# Tuning a nanobody against a histidine kinase domain

A tyrosine stands out from the helical face of this target, its broad ring next to a glycine that leaves the helix bare. The protein is a signal transduction histidine kinase dimerisation/phosphoacceptor domain-containing protein from Katanobacteria, and the binder is a nanobody. Every structure and every effect on binding described here is computed, not measured.

Target sequence: MSDINIKKIRDLLHNVNSPITTIMGYSELIQRKYTEGNINDPEKVIDWIKAIHGETLRIRDYVKDISEEVSEIKEE

Starting nanobody: QVQLQESGGGLVQAGGSLRLSCTYSGQVDSIILIGWFRQAPGKERETVATITMESGFAQYADAVKGRFTISRDNAKDTVYLEMNSLKPEDTAVYYCASIDEDSPGGKYGNWGQGTQVTVSS

Computed backbone of the complex, before any changes:
């Protein structure tokens, strides 16, 4: 594996952390609003779920790119 | 609306320590995440550390992992960035920013004005 491929894979793995943190933040918000009985605007909840979904797609795209980089490694 | 103000920047020797503060006000219960970012002259702004406001789950850039710590003090409406083992490469303007309930699409929409950190060799 070339040093360039290793660095690219490492960078892609690191990039997954940002969408994970954002998903956690929105998930925690929804749980708190439900627990407090403060779900007053269902359109906002849908927007928060859309944000979670969008970040999940970013993770999928990073995983796809990682898989592509790994597939370029010569198997023995 | 959420307002953010950074403080604690300054000049420090390499190997030294500094603590930045991000004080938030306004609709503080709406804040989902706070992040620290930095921008050196002529470079793109980069993520340093982020924290979820409910559980305190933190993530760090590789360059600062093990040296910097992000934390929240709920009683003071403040998020801290403790910076240890500082290097000249850490020299930048540091910004805090937030994602709140009304932020579009998971983007940081509220930004402070920045505080300068200068690390001399």
């Amino acid at each position: 594996m070339s040093d360039i491929n290793i660095k690219k894979i490492r960078d892609l793995l690191h990039n997954v952390n940002s969408p994970i943190t954002t998903i956690m933040g929105y998930s925690e918000l929804i749980q708190r609003k439900y627990t407090e009985g403060n779900i007053n605007d269902p359109e906002k909840v849908i927007d928060w779920i859309k944000a979670i979904h969008g970040e999940t797609l970013r993770i999928r795209d990073y995983v796809k790119d990682i898989s592509e980089e790994v597939s370029e490694i010569k198997e023995e | 609306q959420v307002q953010l103000q950074e403080s604690g920047g300054g000049l420090v020797q390499a190997g030294g320590s500094l603590r930045l503060s991000c004080t938030y006000s306004g609709q503080v219960d709406s804040i989902i995440l706070i992040g620290w970012f930095r921008q050196a002259p002529g470079k793109e702004r980069e993520t340093v550390a982020t924290i979820t406001m409910e559980s305190g789950f933190a993530q760090y850039a590789d360059a600062v992992k093990g040296r910097f710590t992000i934390s929240r003090d709920n009683a003071k409406d403040t998020v801290y960035l403790e910076m240890n083992s500082l290097k000249p490469e850490d020299t930048a303007v540091y910004y805090c920013a937030s994602i709140d309930e009304d932020s579009p699409g998971g983007k940081y929409g509220n930004w402070g004005q920045g505080t300068q950190v200068t690390v001399s060799s």

Residues are numbered sequentially along each chain, not by an antibody scheme. At the start, the nanobody's CDR1 loop lies over the target's Thr21, Thr22, Gly25, Tyr26 and Leu29. CDR2 runs from Asn17 to Arg32 of the target, and CDR3 reaches its Tyr26, Lys33, Lys44 and Trp48. Each mutant carries replacements in the nanobody and is compared with the running best.

Mutant 1. Ser55Tyr, in CDR2, leaves predicted binding essentially unchanged. Serine hydrogen-bonds to the target's Glu28. Tyrosine rests against that glutamate, bonds to it through the backbone and adds a hydrogen bond to the target's Gln31. The ring fits without a net gain, so the starting design stays.

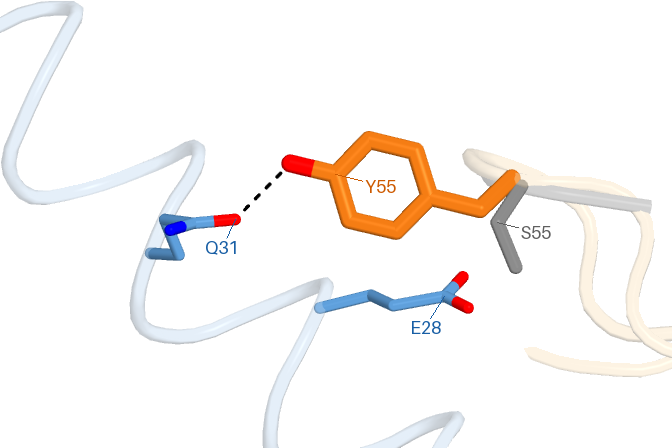
Ser55Tyr beside the target's Glu28 and Gln31, with the old side chain gray, the new one orange and target residues blue. Dashes in these pictures mark polar contacts in a single prediction; the text counts only contacts that most of the models share.

Mutant 2. Ile32Val/Gln59Asn, in CDR1 and CDR2, is predicted to be helpful. Valine keeps the target's Gly25 and Tyr26 but gives up Leu29, while the shorter amide at 59 touches Thr21 as well as Asn17. The binder's Glu101 also gains a salt bridge to the target's Lys44. This mutant cannot divide the credit, and both replacements enter the running best.

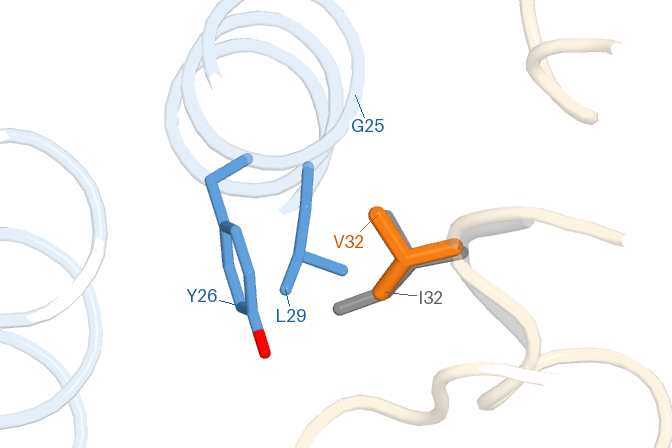
Ile32Val with the target's Gly25, Tyr26 and Leu29.

Mutant 3. With Gly109Ser, in CDR3, predicted affinity holds steady. Neither residue makes a lasting contact with the target, which probably explains the indifference, although the binder's Glu101 loses its bridge to the target's Lys44. Glycine is kept.

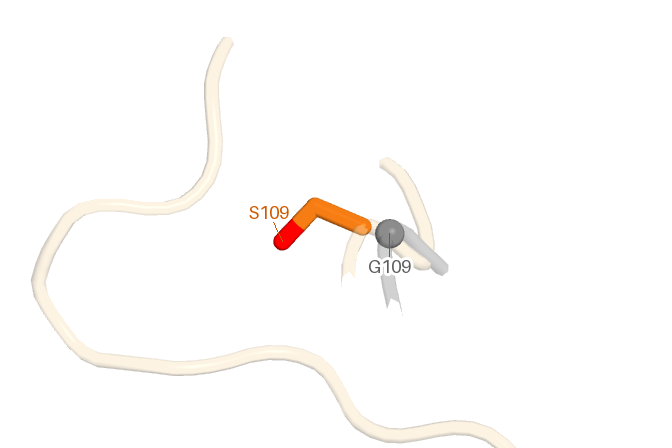
Gly109Ser, with no target residue close enough to draw.

Mutant 4. Asn59Gly/Asp102Arg, in CDR2 and CDR3, comes out behind in the prediction. Glycine only grazes the target's Thr21 and no longer leans on Asn17. Arginine puts a positive charge where aspartate paired with the target's Lys44, and the binder's Glu101 loses that lysine too. Either replacement could be responsible, and both are dropped.

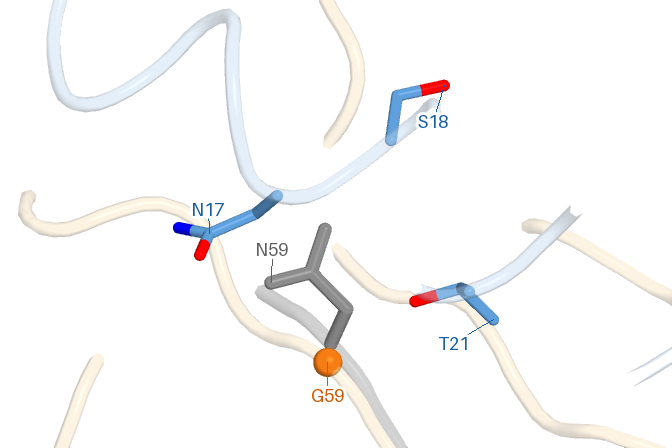
Asn59Gly near the target's Asn17, Ser18 and Thr21.

Mutant 5. Phe57Leu/Gly106Ala, in CDR2 and CDR3, is predicted to be harmless. Leucine covers the target's Met24 as phenylalanine does, a natural pairing of nonpolar side chains. Alanine settles against the target's Tyr26, which glycine only skims in this model. With no net benefit, neither is adopted.

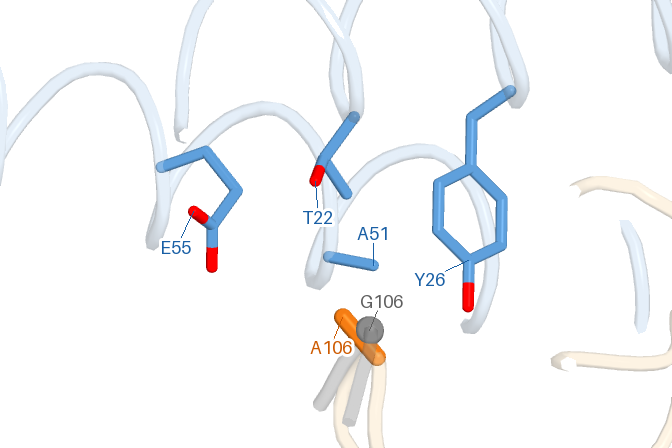
Gly106Ala among the target's Thr22, Tyr26, Ala51 and Glu55.

Mutant 6. The modelled interaction gets stronger with Glu54Asp, in CDR2. Both acids lie against the target's Glu28 and Arg32 and form a salt bridge with the arginine, so the contacts do not explain the gain. One possibility is that the shorter side chain gives up less freedom on binding. Asp54 joins the running best.

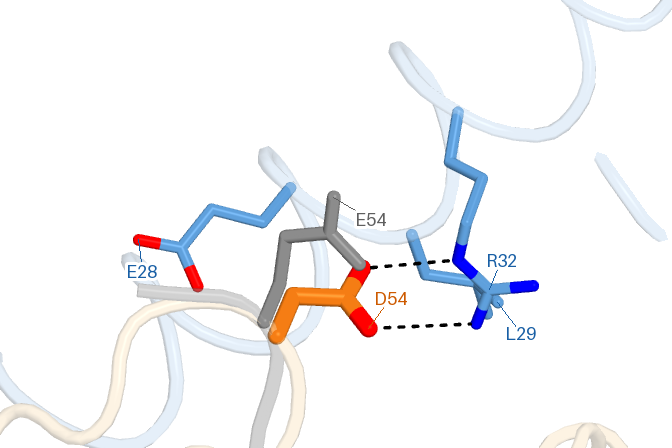
Glu54Asp beside the target's Glu28, Leu29 and Arg32.

Mutant 7. Val32Ile, restoring the original CDR1 residue, makes no real difference to predicted binding. Isoleucine regains the target's Leu29 while holding Gly25 and Tyr26. Either branched side chain seems to serve, which suggests that Asn59 contributes more to the gain in mutant 2. Valine stays.

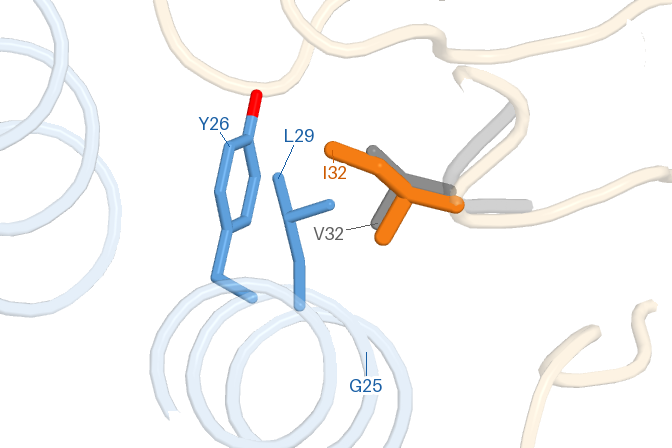
Val32Ile over the target's Gly25, Tyr26 and Leu29.

Mutant 8. Predicted affinity falls with Asp100Met, in CDR3. Aspartate hardly meets the target's Tyr26, whereas methionine makes a backbone hydrogen bond to it. However, the binder's Thr52, Phe57 and Asn59 all lose the target's Thr21. The cost may therefore be indirect, through the seating of CDR2. Aspartate is retained.

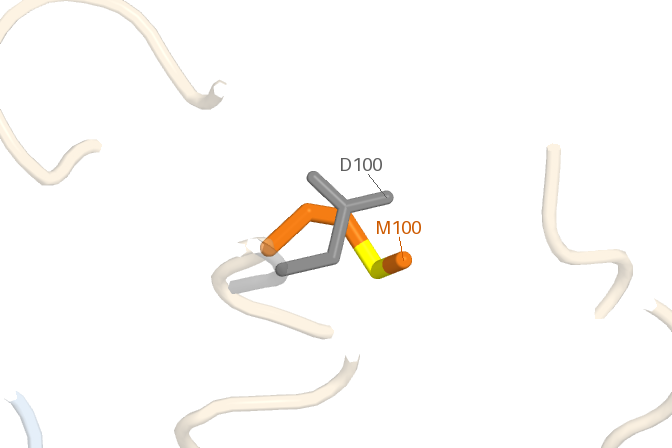
Asp100Met, shown without target residues because none is near enough.

Mutant 9. Thr52Gln, in CDR2, is predicted to be very harmful. Threonine nestles against the target's Thr21, Met24 and Gly25, and glutamine keeps only the last two. The binder's Phe57 and Asn59 also leave Thr21, and Asp54 stops resting on the target's Glu28. The longer side chain probably crowds a tight spot, and it is discarded.

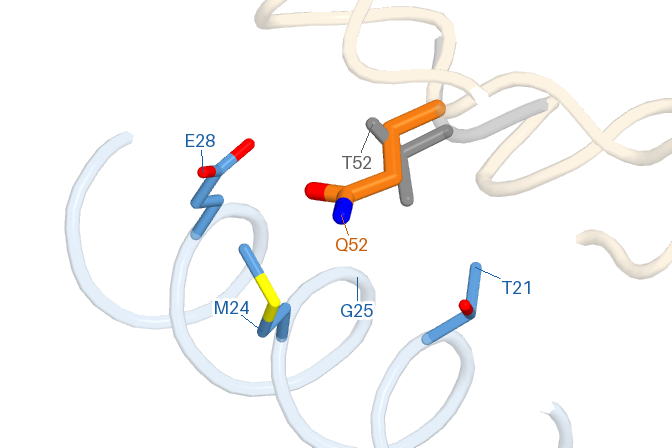
Thr52Gln with the target's Thr21, Met24, Gly25 and Glu28.

Mutant 10. Predicted binding is reduced by Val32Met/Asn59Gln, in CDR1 and CDR2. Methionine adds the target's Leu29 to Gly25 and Tyr26, but glutamine holds only Asn17. The binder's Thr52 and Phe57 also let go of the target's Thr21. The result fits a preference for asparagine at 59, though methionine may share the blame. Neither is kept.

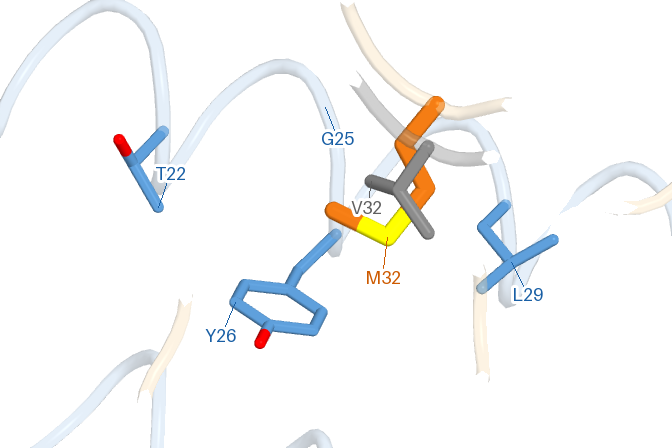
Val32Met against the target's Thr22, Gly25, Tyr26 and Leu29.

Mutant 11. Thr52Phe, in CDR2, comes out far behind in the prediction. The ring trades the target's Thr21 and Met24 for Thr22 and Tyr26, still touching Gly25, and the whole nanobody shifts. The binder's Val32 loses both Gly25 and Tyr26. There appears to be no room for a ring in the original arrangement, so threonine stays.

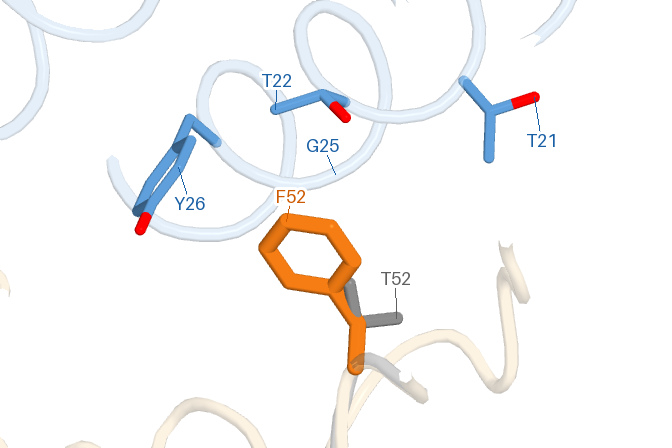
Thr52Phe near the target's Thr21, Thr22, Gly25 and Tyr26, with the old binder laid onto the new pose.

Mutant 12. Leu33Ser/Ser55Phe, in CDR1 and CDR2, weakens the modelled interaction. Leucine covers the target's Thr21 and Thr22, whose methyl groups suit a nonpolar partner, while serine merely brushes Thr21. Phenylalanine lies on the target's Glu28 and Gln31. Since tyrosine is tolerated at 55, losing leucine is the likelier cause. Both replacements are set aside.

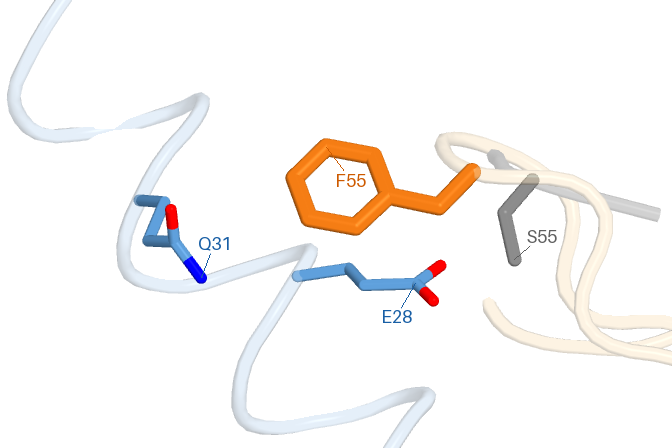
Ser55Phe next to the target's Glu28 and Gln31.

Mutant 13. Predicted binding is improved by Gly106Pro, in CDR3. Glycine offers a backbone hydrogen bond to the target's Tyr26, whereas proline presses against Thr22, Tyr26 and Glu55. Elsewhere, the binder's Ile31 gains a backbone bond to the target's Arg32, and Thr52 a hydrogen bond to its Glu28. Proline may both fill space and stiffen the loop in a way alanine does not. It enters the running best.

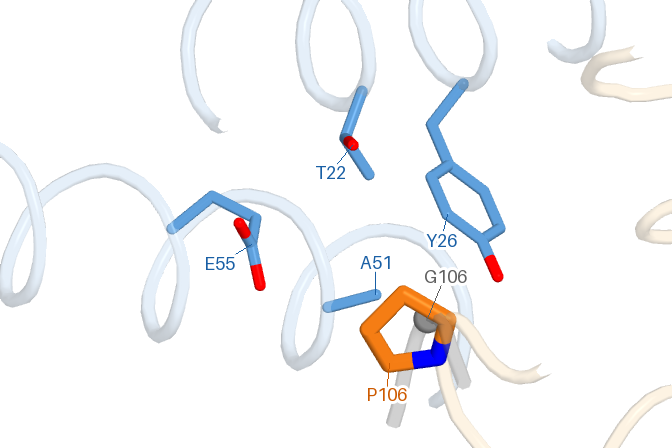
Gly106Pro among the target's Thr22, Tyr26, Ala51 and Glu55.

Mutant 14. Phe57Leu alone, in CDR2, leaves predicted affinity about level. Leucine gives up the target's Thr21 but still covers Met24, so an aromatic ring seems unnecessary here. Phenylalanine remains in the running best.

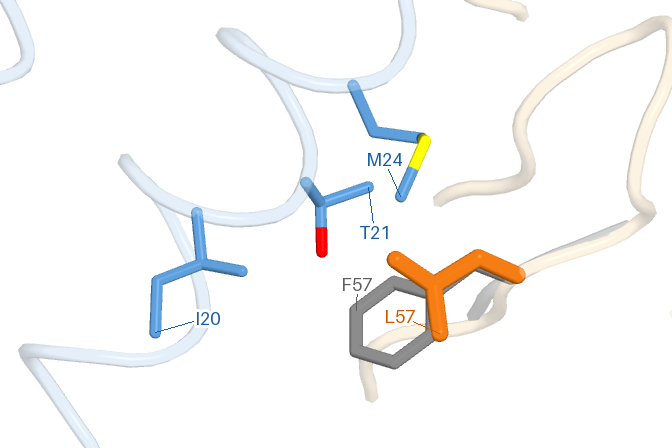
Phe57Leu by the target's Ile20, Thr21 and Met24.

Mutant 15. Phe57Ser/Asn59Gly, both in CDR2, is predicted to be harmful. Serine still touches the target's Met24 but not Thr21, and glycine abandons Asn17. Shrinking both side chains probably leaves too little surface against the helix, though their separate effects are unknown. The pair is dropped.

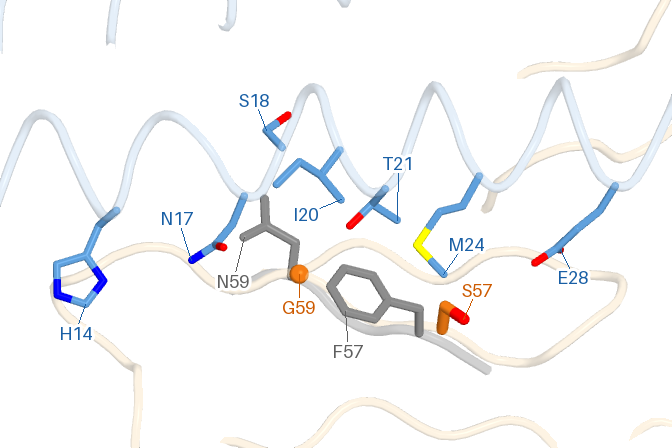
Phe57Ser/Asn59Gly along the target's His14, Asn17, Ser18, Ile20, Thr21, Met24 and Glu28.

Mutant 16. The modelled interaction gets weaker with Thr52Gly, in CDR2. Threonine now rests on the target's Met24 and Glu28 and hydrogen-bonds to the latter, while glycine makes no stable contact. The binder's Met53 and Asp54 also lose their backbone bonds to Glu28. Threonine appears to brace the loop, and it is kept.

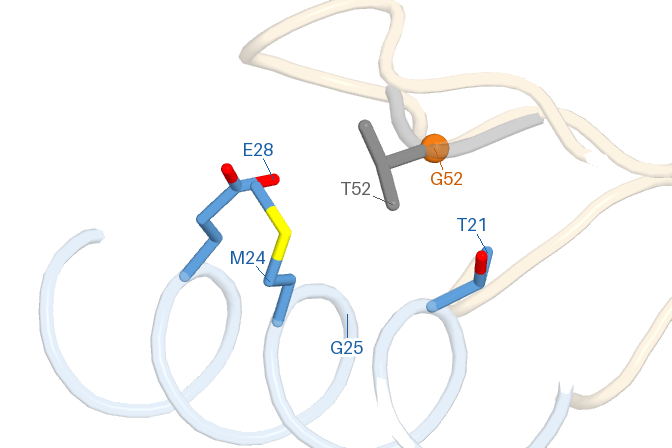
Thr52Gly facing the target's Thr21, Met24, Gly25 and Glu28.

Mutant 17. Predicted affinity falls sharply with Leu33Phe/Thr52Ser, in CDR1 and CDR2. Phenylalanine spreads beyond the target's Thr21 and Thr22 to Gly25 and Tyr26. Serine keeps the hydrogen bond to Glu28 but loses the close packing. The binder's Asp29 and Ile31 lose their backbone bonds to the target's Arg32, perhaps because the ring displaces CDR1. Neither replacement can be blamed alone, and neither is kept.

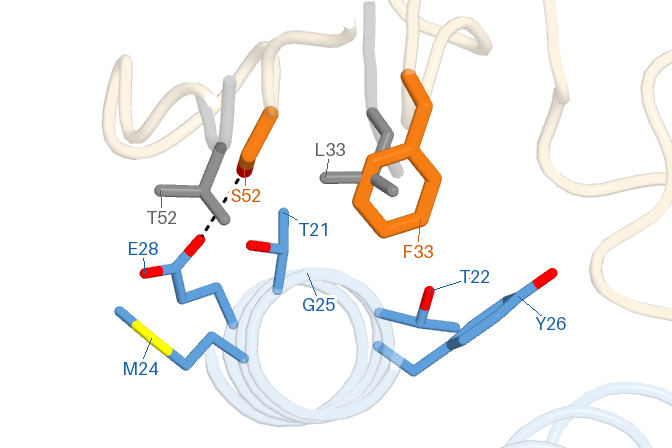
Leu33Phe/Thr52Ser with the target's Thr21, Thr22, Met24, Gly25, Tyr26 and Glu28.

Mutant 18. Thr52Gln, this time alongside Pro106, greatly reduces predicted binding. Glutamine touches the target's Thr21 and Met24 but forfeits Glu28, and the binder's Leu33 loses its own contact with Thr21. The poor fit seems to persist in both backgrounds, so threonine stays.

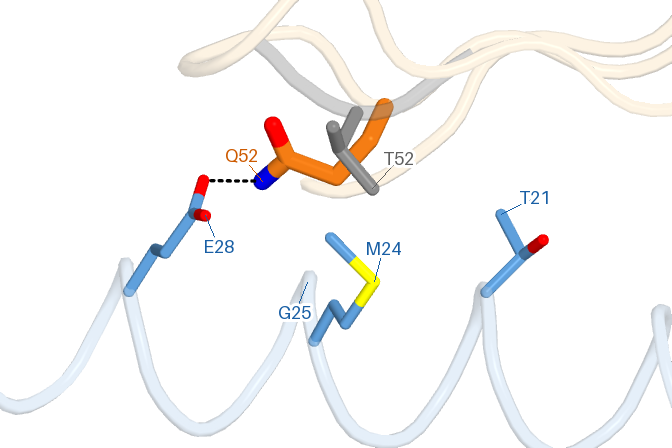
Thr52Gln beside the target's Thr21, Met24, Gly25 and Glu28.

The best design overall is mutant 13, carrying Ile32Val/Glu54Asp/Gln59Asn/Gly106Pro. It comes out far ahead of the start in the prediction, and its modelled interface is moderately confident.

Final nanobody: QVQLQESGGGLVQAGGSLRLSCTYSGQVDSIVLIGWFRQAPGKERETVATITMDSGFANYADAVKGRFTISRDNAKDTVYLEMNSLKPEDTAVYYCASIDEDSPGPKYGNWGQGTQVTVSS

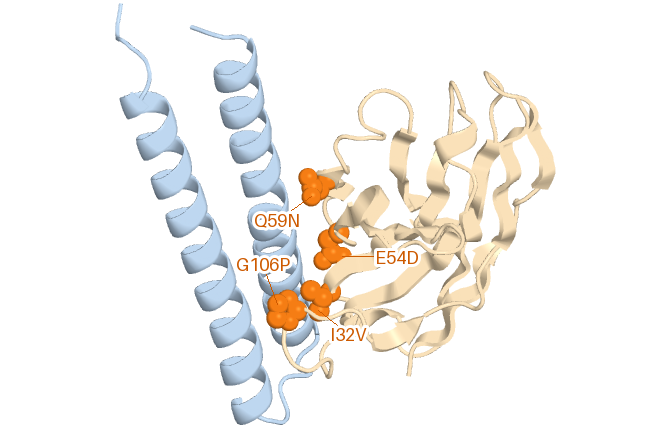
The final complex, with the target pale blue, the binder pale orange and side chains that differ from the start as orange spheres.

Against this target, the predictions favor compact side chains fitted closely to the helix. The binder's position 52 is the most demanding of those tested: threonine sits on the target's Met24 and bonds to Glu28, and both added bulk and removal of the side chain cost predicted affinity. Around the target's Thr21, Thr22, Gly25 and Tyr26, the models favor valine or isoleucine at the binder's 32, proline at 106 and, less certainly, leucine at 33. Phenylalanine or leucine at 57 covers the target's Met24, and asparagine at 59 appears to suit its Asn17.

At the charged edge, the predictions prefer aspartate at the binder's 54, opposite the target's Arg32. The binder's Glu101 and Asp102 pair with the target's lysines, and Glu101 also rests on its Leu29 and Trp48, so both acids look worth keeping, as does Asp100. Positions 55 and 109 accept some change without predicted gain. The models argue against long or aromatic side chains at 52 and, more tentatively, against a positive charge at 102 or stripping 57 and 59 down together.